# A nanobody at the helix and strand of an SRPBCC protein

A glutamate on one target helix stands out at this site: although charged, it is flanked by leucines and an isoleucine from the starting nanobody. The target is an SRPBCC domain-containing protein from Bacteroidota, possibly one domain of it. Structures and outcomes here are all computed, with nothing measured in a lab.

Target: MKKRPAKERVMMEFYLNSSPNALYDLLSTPSGFSEWYCQDVDVRGDQYTFIWDGEREATTMIGRKLGEVIRFRRNDDDDPEAFFEFRVRIDAMTNEVCLVVTDHAWPDEVEETRNLWTSQIETLSRVLGA

Starting nanobody: QVQLVESGGGLVQPGGSLRLSCAASGSTGGLTMRGWYRQAPGKQRELVAHIISDHLRIYADSVKGRFTISRDNAKNTVYLQMNSLKPEDTAVYYCNEREFITDRRGREVLSKYQSWGQGTQVTVSS

This is the structural model for those sequences.
């Protein structure tokens, strides 16, 4: 692979009809992830392995604040600043629940990354019944 | 082929309201992202709002709190309710649709292919 410039931060805001607690549970538990993100999750301490047919994504949970945020680092990522994160927020003006997804992607993969998260969060939205 | 027809544009005074409609016809049985872009003279086309299914919504910062996107599945029509209109909202508004496709991981992802309507003019002026 040719050397690339540094990864770019990709931040997306999604408005959903959900309780904050229901949303956070789906974003932070093995059973929750298995409903929208992947087929299965193996968790050992802070090591989260997300599993699809034919693929695995090994990650480290590097931080959380219960009910609000959870952050992961992909174990095979060479960029020490890269992570992906889910943050649950209530919009003060509309009182709507907002999910903020932050990821990091090579500049030529930013649009694909946005499209992938949009698709995954649509699946999450259907699970919530929103 | 999906065909998108916009309506509801026009001339309105600042502070006024308009409702745009985007009706789709043609074959689509799958999940789609549909919404609105706008282009003012001399500017790049910019996102206004998108809706995915009935519930997941995305808005540009410049329209949050003023514009509301909604969908009537029975009519296969997406609406953009535009309130508190400002002169800077003056633009041609284009309806856009992208389909979801399956990637190599078996996940649904947005297609790069986009369908566009012909546009409807919105003018906000005294």
């Amino acid at each position: 692979m040719k050397k690339r410039p540094a990864k770019e931060r990709v931040m997306m805001e999604f408005y959903l009809n959900s309780s904050p607690n229901a949303l956070y549970d789906l974003l932070s538990t093995p059973s929750g992830f298995s409903e929208w993100y992947c087929q299965d999750v193996d968790v050992r301490g802070d090591q989260y392995t997300f599993i699809w047919d034919g693929e695995r994504e090994a990650t480290t949970m590097i931080g959380r604040k219960l009910g609000e945020v959870i952050r992961f680092r992909r174990n095979d990522d060479d960029d020490p600043e890269a992570f992906f994160e889910f943050r649950v927020r209530i919009d003060a003006m509309t009182n709507e629940v907002c999910l903020v997804v932050t990821d990091h992607a090579w500049p030529d993969e930013v649009e694909e990354t946005r499209n992938l998260w949009t698709s995954q969060i649509e699946t999450l939205s259907r699970v919530l019944g929103a | 082929q999906v065909q998108l027809v916009e309506s509801g544009g026009g001339l309105v005074q600042p502070g006024g309201s308009l409702r745009l409609s985007c009706a789709a016809s043609g074959s689509t049985g799958g999940l789609t992202m549909r919404g609105w872009y706008r282009q003012a003279p001399g500017k790049q086309r910019e996102l206004v709002a998108h809706i995915i299914s009935d519930h997941l919504r995305i808005y540009a910062d410049s329209v949050k709190g003023r514009f509301t996107i909604s969908r009537d599945n029975a009519k296969n029509t997406v609406y953009l309710q535009m309130n508190s209109l400002k002169p800077e909202d003056t633009a041609v508004y284009y309806c856009n649709e992208r389909e979801f496709i399956t990637d190599r991981r078996g996940r649904e992802v947005l297609s790069k292919y986009q369908s566009w309507g012909q546009g409807t003019q919105v003018t906000v002026s005294s």

Numbering is sequential along each chain, and that glutamate is Glu122. Each round changes the incumbent, the best nanobody so far, and is compared with it.

## CDR3 and CDR1 along the helix

Q: Round 1 tries p.Phe100Trp in CDR3. What happens?

A: The calculation disfavors it. Phe100 rests against target Ser119, and the larger ring may not fit there. The variant has no reliable pose, so its contacts are unknown.

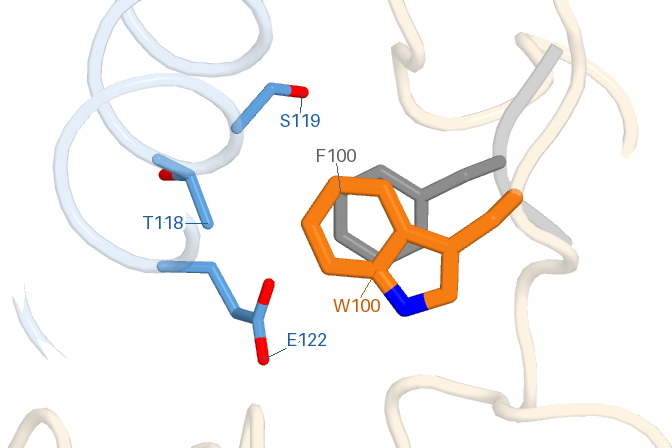
p.Phe100Trp near Thr118, Ser119 and Glu122, with the old side chain gray, the new one orange and target residues blue. Each close-up shows one of several predicted models, with close polar atoms joined by dashes; the text counts only contacts that most of the models share.

Q: Round 2 pairs p.Arg98Tyr with p.Phe100Gln. How does CDR3 respond?

A: Weaker binding is predicted, with no dependable pose. Arg98's hydrogen bond to target Asn115 and Phe100's contact with target Ser119 are both at stake, so neither change can be singled out.

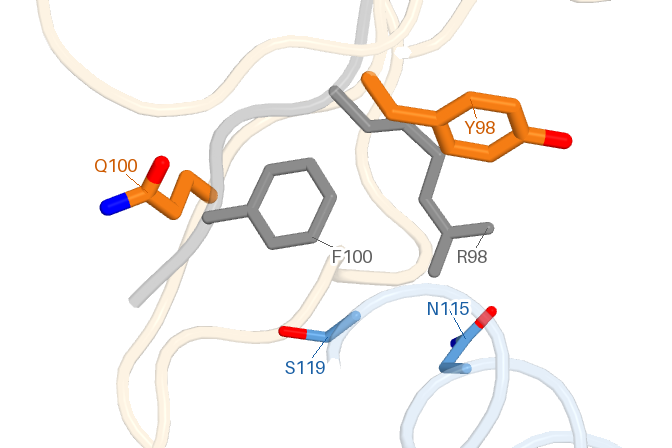
p.Arg98Tyr and p.Phe100Gln with target Asn115 and Ser119.

Q: What does p.Leu31Asp do to CDR1 in round 3?

A: It is disfavored, and the docking becomes uncertain. Leu31 lies against target Glu122, which would probably repel an aspartate.

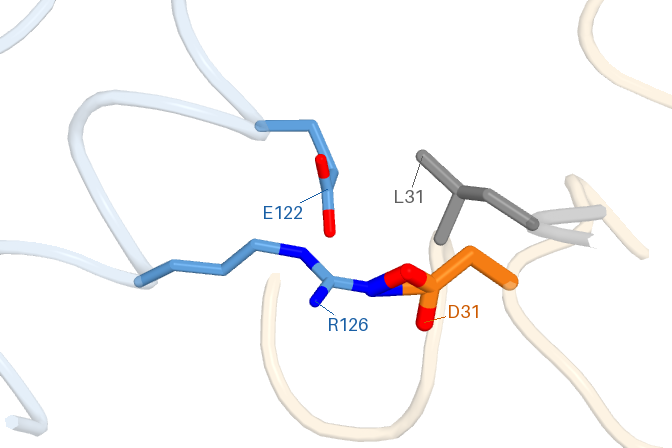
p.Leu31Asp near target Glu122 and Arg126.

## CDR2 between helix and strand

Q: How does p.Ile52Arg fare in round 4?

A: The variant is predicted to bind more weakly and cannot be placed reliably. Ile52 also touches target Glu122. Arginine offers the opposite charge, but may be too long for the space.

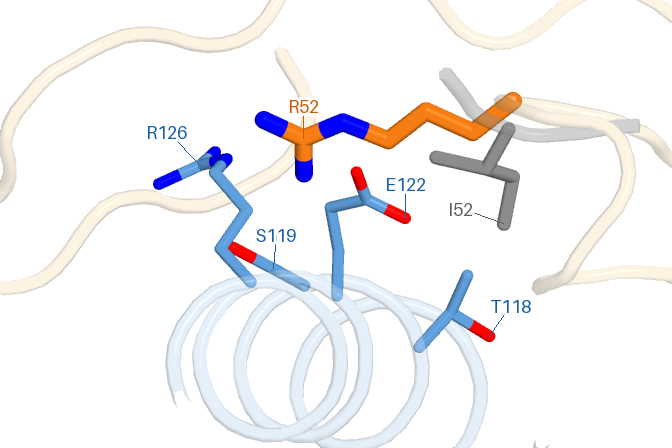
p.Ile52Arg among target Thr118, Ser119, Glu122 and Arg126.

Q: Round 5 brings p.Arg57Met. What follows?

A: The calculation disfavors it and settles on no clear pose. Arg57 hydrogen-bonds backbone to backbone with target Tyr15 and forms a salt bridge with target Glu96. Neutral methionine could keep only the backbone bond.

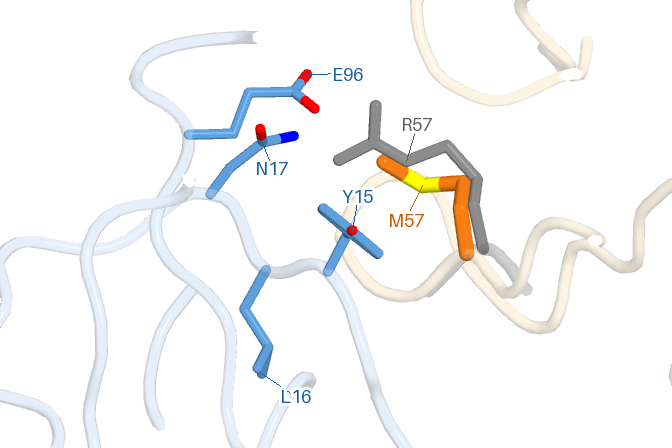
p.Arg57Met beside target Tyr15, Leu16, Asn17 and Glu96.

Q: What about p.Ile52Ala with p.Arg57Lys, in round 6?

A: Predicted binding weakens, and the pose is uncertain. Alanine offers target Glu122 less surface, while lysine keeps the charge facing target Glu96 but has less reach. Either could be responsible.

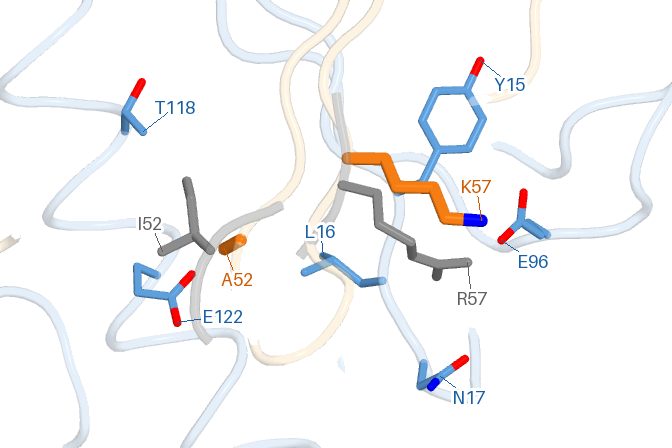
p.Ile52Ala and p.Arg57Lys with target Tyr15, Asn17, Glu96, Thr118 and Glu122.

Q: Round 7 combines p.Ile52Trp with p.Arg104Asp in CDR3. What results?

A: The pair is disfavored, without a trustworthy pose. Tryptophan may crowd target Glu122, and aspartate would turn Arg104's salt bridge with target Glu55 into a meeting of like charges. The effects cannot be separated.

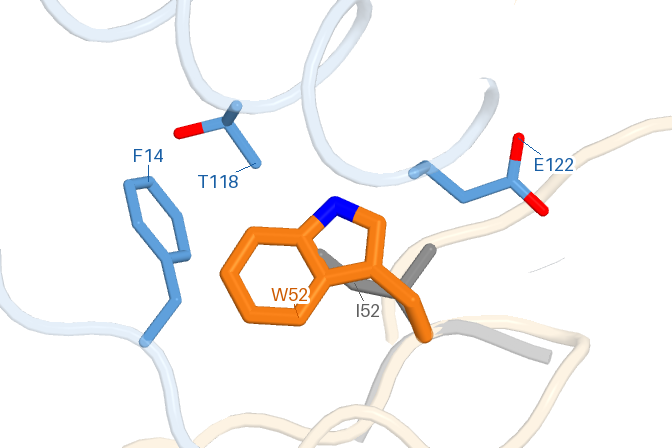
p.Ile52Trp, laid onto the earlier design's pose, near target Phe14, Thr118 and Glu122.

Q: Round 8 makes p.His55Asn. How does it compare?

A: The calculation favors it, and it joins the incumbent. His55 only grazes target Tyr15, Asn17 and Ser125, whereas Asn55 settles against Asn17. A smaller polar side chain seems to suit these polar neighbors.

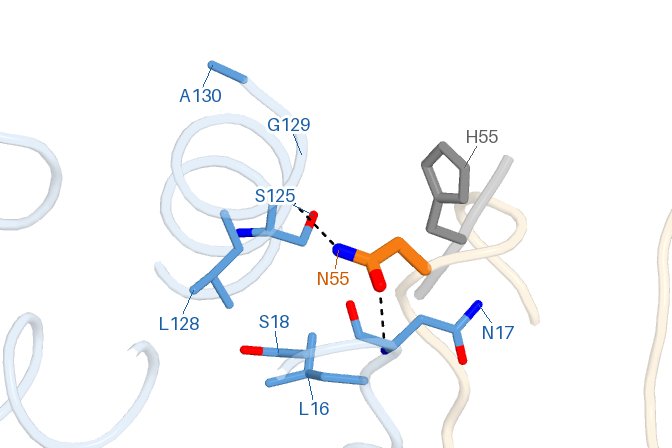
p.His55Asn near target Leu16, Asn17, Ser18 and Ser125.

Q: And p.Asn55Ile, in round 9?

A: Much weaker binding is predicted, with no credible pose. Branched, nonpolar isoleucine replaces the amide next to target Asn17, and may fit neither the polar surroundings nor the loop's shape.

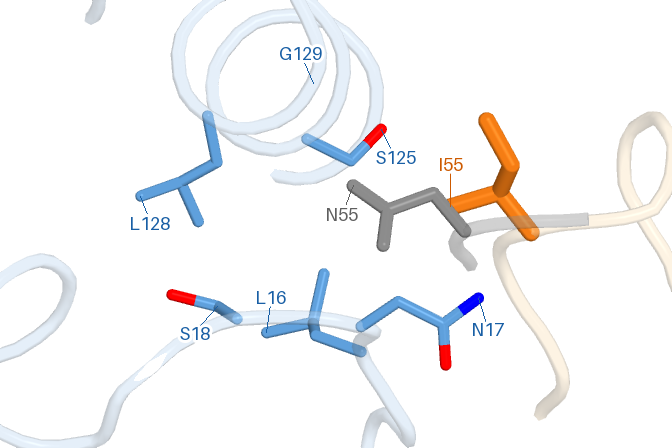
p.Asn55Ile near target Leu16, Asn17, Ser18 and Ser125.

Q: What comes of p.Ile52Thr in round 10?

A: This variant is predicted to bind more tightly and becomes the incumbent. Threonine, compact and branched like isoleucine, keeps the contact with target Glu122 and adds a hydrogen bond to it, a plausible source of the gain. Binder Asp54 gains a backbone hydrogen bond to target Ser125 but presses against like-charged Glu122, which binder Leu31 leaves.

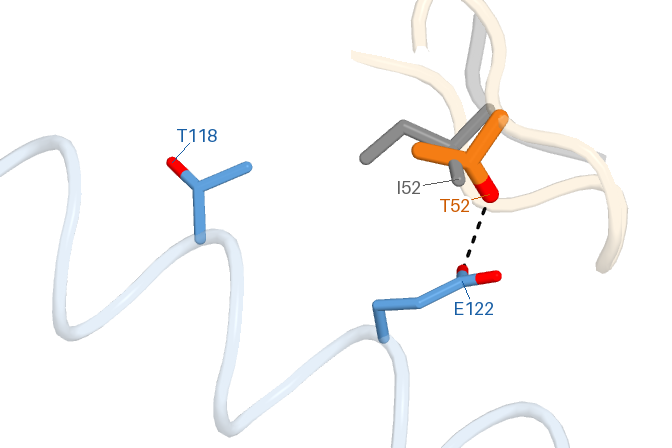
p.Ile52Thr with target Thr118 and Glu122.

## The loops around the helix's polar face

Q: Round 11 reverses a CDR3 charge with p.Glu108Arg. Does it matter?

A: The prediction hardly moves, so the incumbent stays. Both side chains hydrogen-bond to target Thr123. Arg108 adds a backbone hydrogen bond to target Ser119 but trades a salt bridge with target Arg126 for like-charge proximity, and these may cancel.

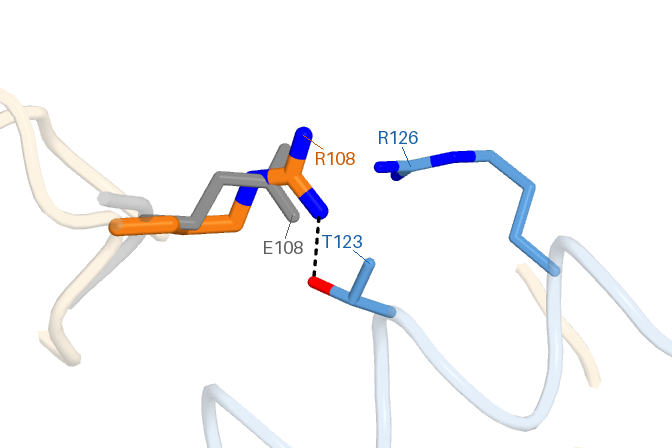
p.Glu108Arg with target Thr123 and Arg126.

Q: Round 12 couples p.Glu108Arg with p.Ser53Gly in CDR2. What then?

A: The pair is favored, and both are kept. Arg108 makes the same contacts as in round 11, which points to glycine, alone or in concert with it. Ser53 brushes target Glu122, while Gly53 has no lasting contact. Binder Leu31 returns to Glu122, perhaps because glycine lets the loops resettle.

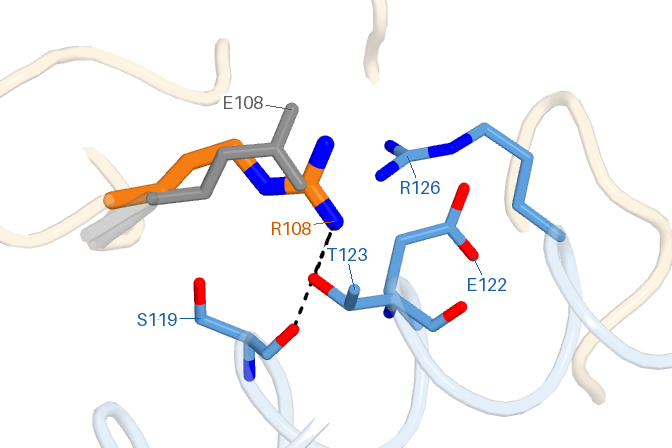
p.Glu108Arg among target Ser119, Glu122, Thr123 and Arg126.

Q: What is the effect of p.Tyr113Glu in CDR3, in round 13?

A: Predicted binding is about the same, and the change is not adopted. Neither residue consistently touches the target. Binder Arg98 loses its hydrogen bond to target Asn115 at no evident cost.

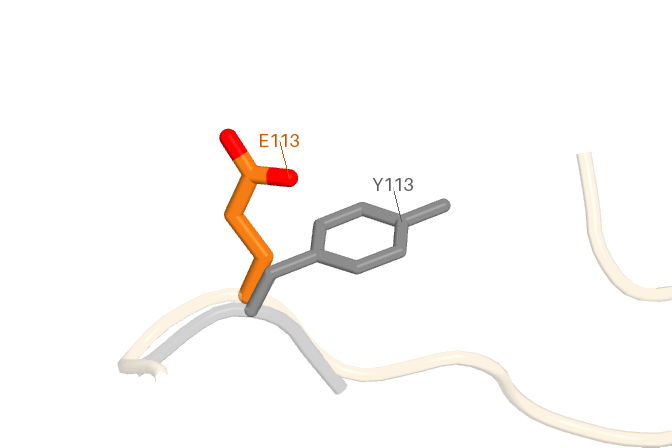
p.Tyr113Glu, with no target residue close enough to draw.

## Strand and helix contacts across the loops

Q: Round 14 tests p.Arg57Tyr with p.Arg105Leu. How do they fare?

A: The calculation strongly disfavors them and finds no convincing pose. In the incumbent, Arg57 engages target Tyr15, Asn17 and Glu96, while Arg105 pairs with target Glu55. Neither replacement can form a salt bridge, but their shares of the loss are unknown.

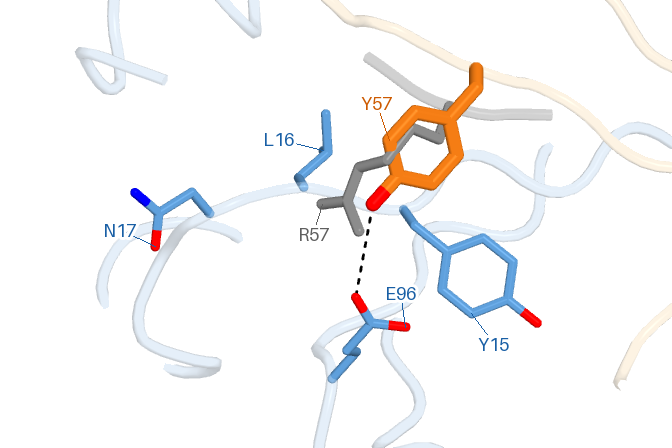
p.Arg57Tyr beside target Tyr15, Leu16, Asn17 and Glu96.

Q: Round 15 joins p.Thr52Ile, p.Arg104Pro and p.Tyr113Glu. What is the verdict?

A: Tighter binding is predicted, and all three carry forward. Ile52 gives up the hydrogen bond but rests against both target Thr118 and Glu122. Positions 104 and 113 have no stable target contact before or after, though proline may stiffen CDR3.

Binder Asp54 leaves like-charged Glu122 and loses its bond to target Ser125. Binder Arg107 gains a salt bridge with target Glu112, and Arg108 a hydrogen bond to target Ser119. No single change can take the credit.

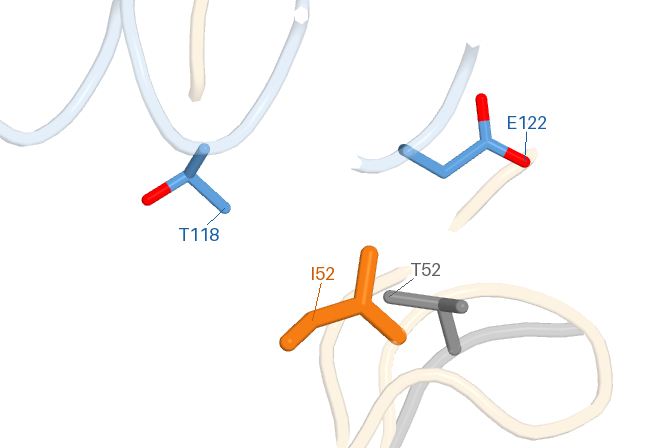
p.Thr52Ile with target Thr118 and Glu122.

Q: Where does p.Leu31Tyr lead in round 16?

A: The variant is predicted to bind far more weakly. Tyr31 lies against target Arg126 instead of Glu122, which binder Phe100 now touches. Binder Leu56 loses target Ser125, and Arg108 loses hydrogen bonds to target Ser119. The ring seems to shift the neighboring loops.

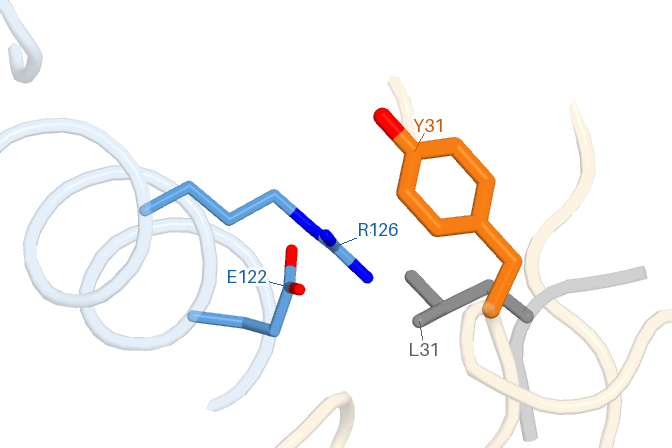
p.Leu31Tyr near target Glu122 and Arg126.

Q: What does p.Val109Ile do to CDR3 in round 17?

A: The calculation is essentially indifferent, and valine stays. Val109 skims target Leu116, and isoleucine skims Ser119 as well, probably too lightly to matter.

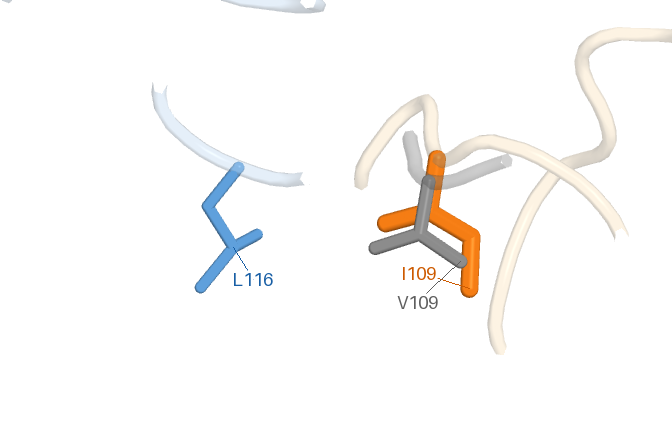
p.Val109Ile beside target Leu116.

## What this target wants

The best design comes from round 15. It is predicted to bind far more tightly than the start, with a confidently modelled interface. It carries p.Ser53Gly, p.His55Asn, p.Arg104Pro, p.Glu108Arg and p.Tyr113Glu, with Ile52 restored.

Final nanobody: QVQLVESGGGLVQPGGSLRLSCAASGSTGGLTMRGWYRQAPGKQRELVAHIIGDNLRIYADSVKGRFTISRDNAKNTVYLQMNSLKPEDTAVYYCNEREFITDPRGRRVLSKEQSWGQGTQVTVSS

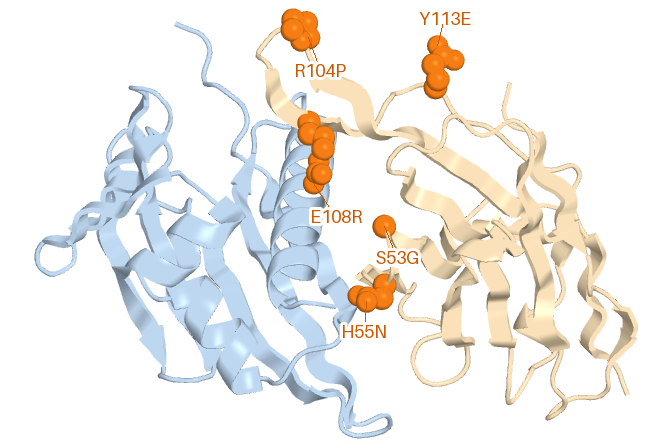
The final complex, with the target pale blue, the binder pale orange and side chains that differ from the start as orange spheres.

Around target Glu122, the predictions favor modest, uncharged binder side chains: leucine at 31, isoleucine or threonine at 52, and glycine at 53, tested only alongside Arg108.

Toward the strand, they favor a small polar Asn55 by target Asn17 and Ser125, and Arg57 for target Tyr15, Asn17 and Glu96. Binder Leu56 and Ile58 cover target Phe14, and Lys64 pairs with target Glu13, though these positions are untested.

Along the helix, the favored design puts Phe100 on target Ser119 and Leu110 on target Asn115, and pairs Arg107 with target Glu112. Its Arg108 reaches target Ser119, Glu122 and Thr123, although that change is neutral alone.

The predictions argue against aspartate or tyrosine at binder position 31, arginine at 52, isoleucine at 55, tryptophan at 100, and giving up Arg57.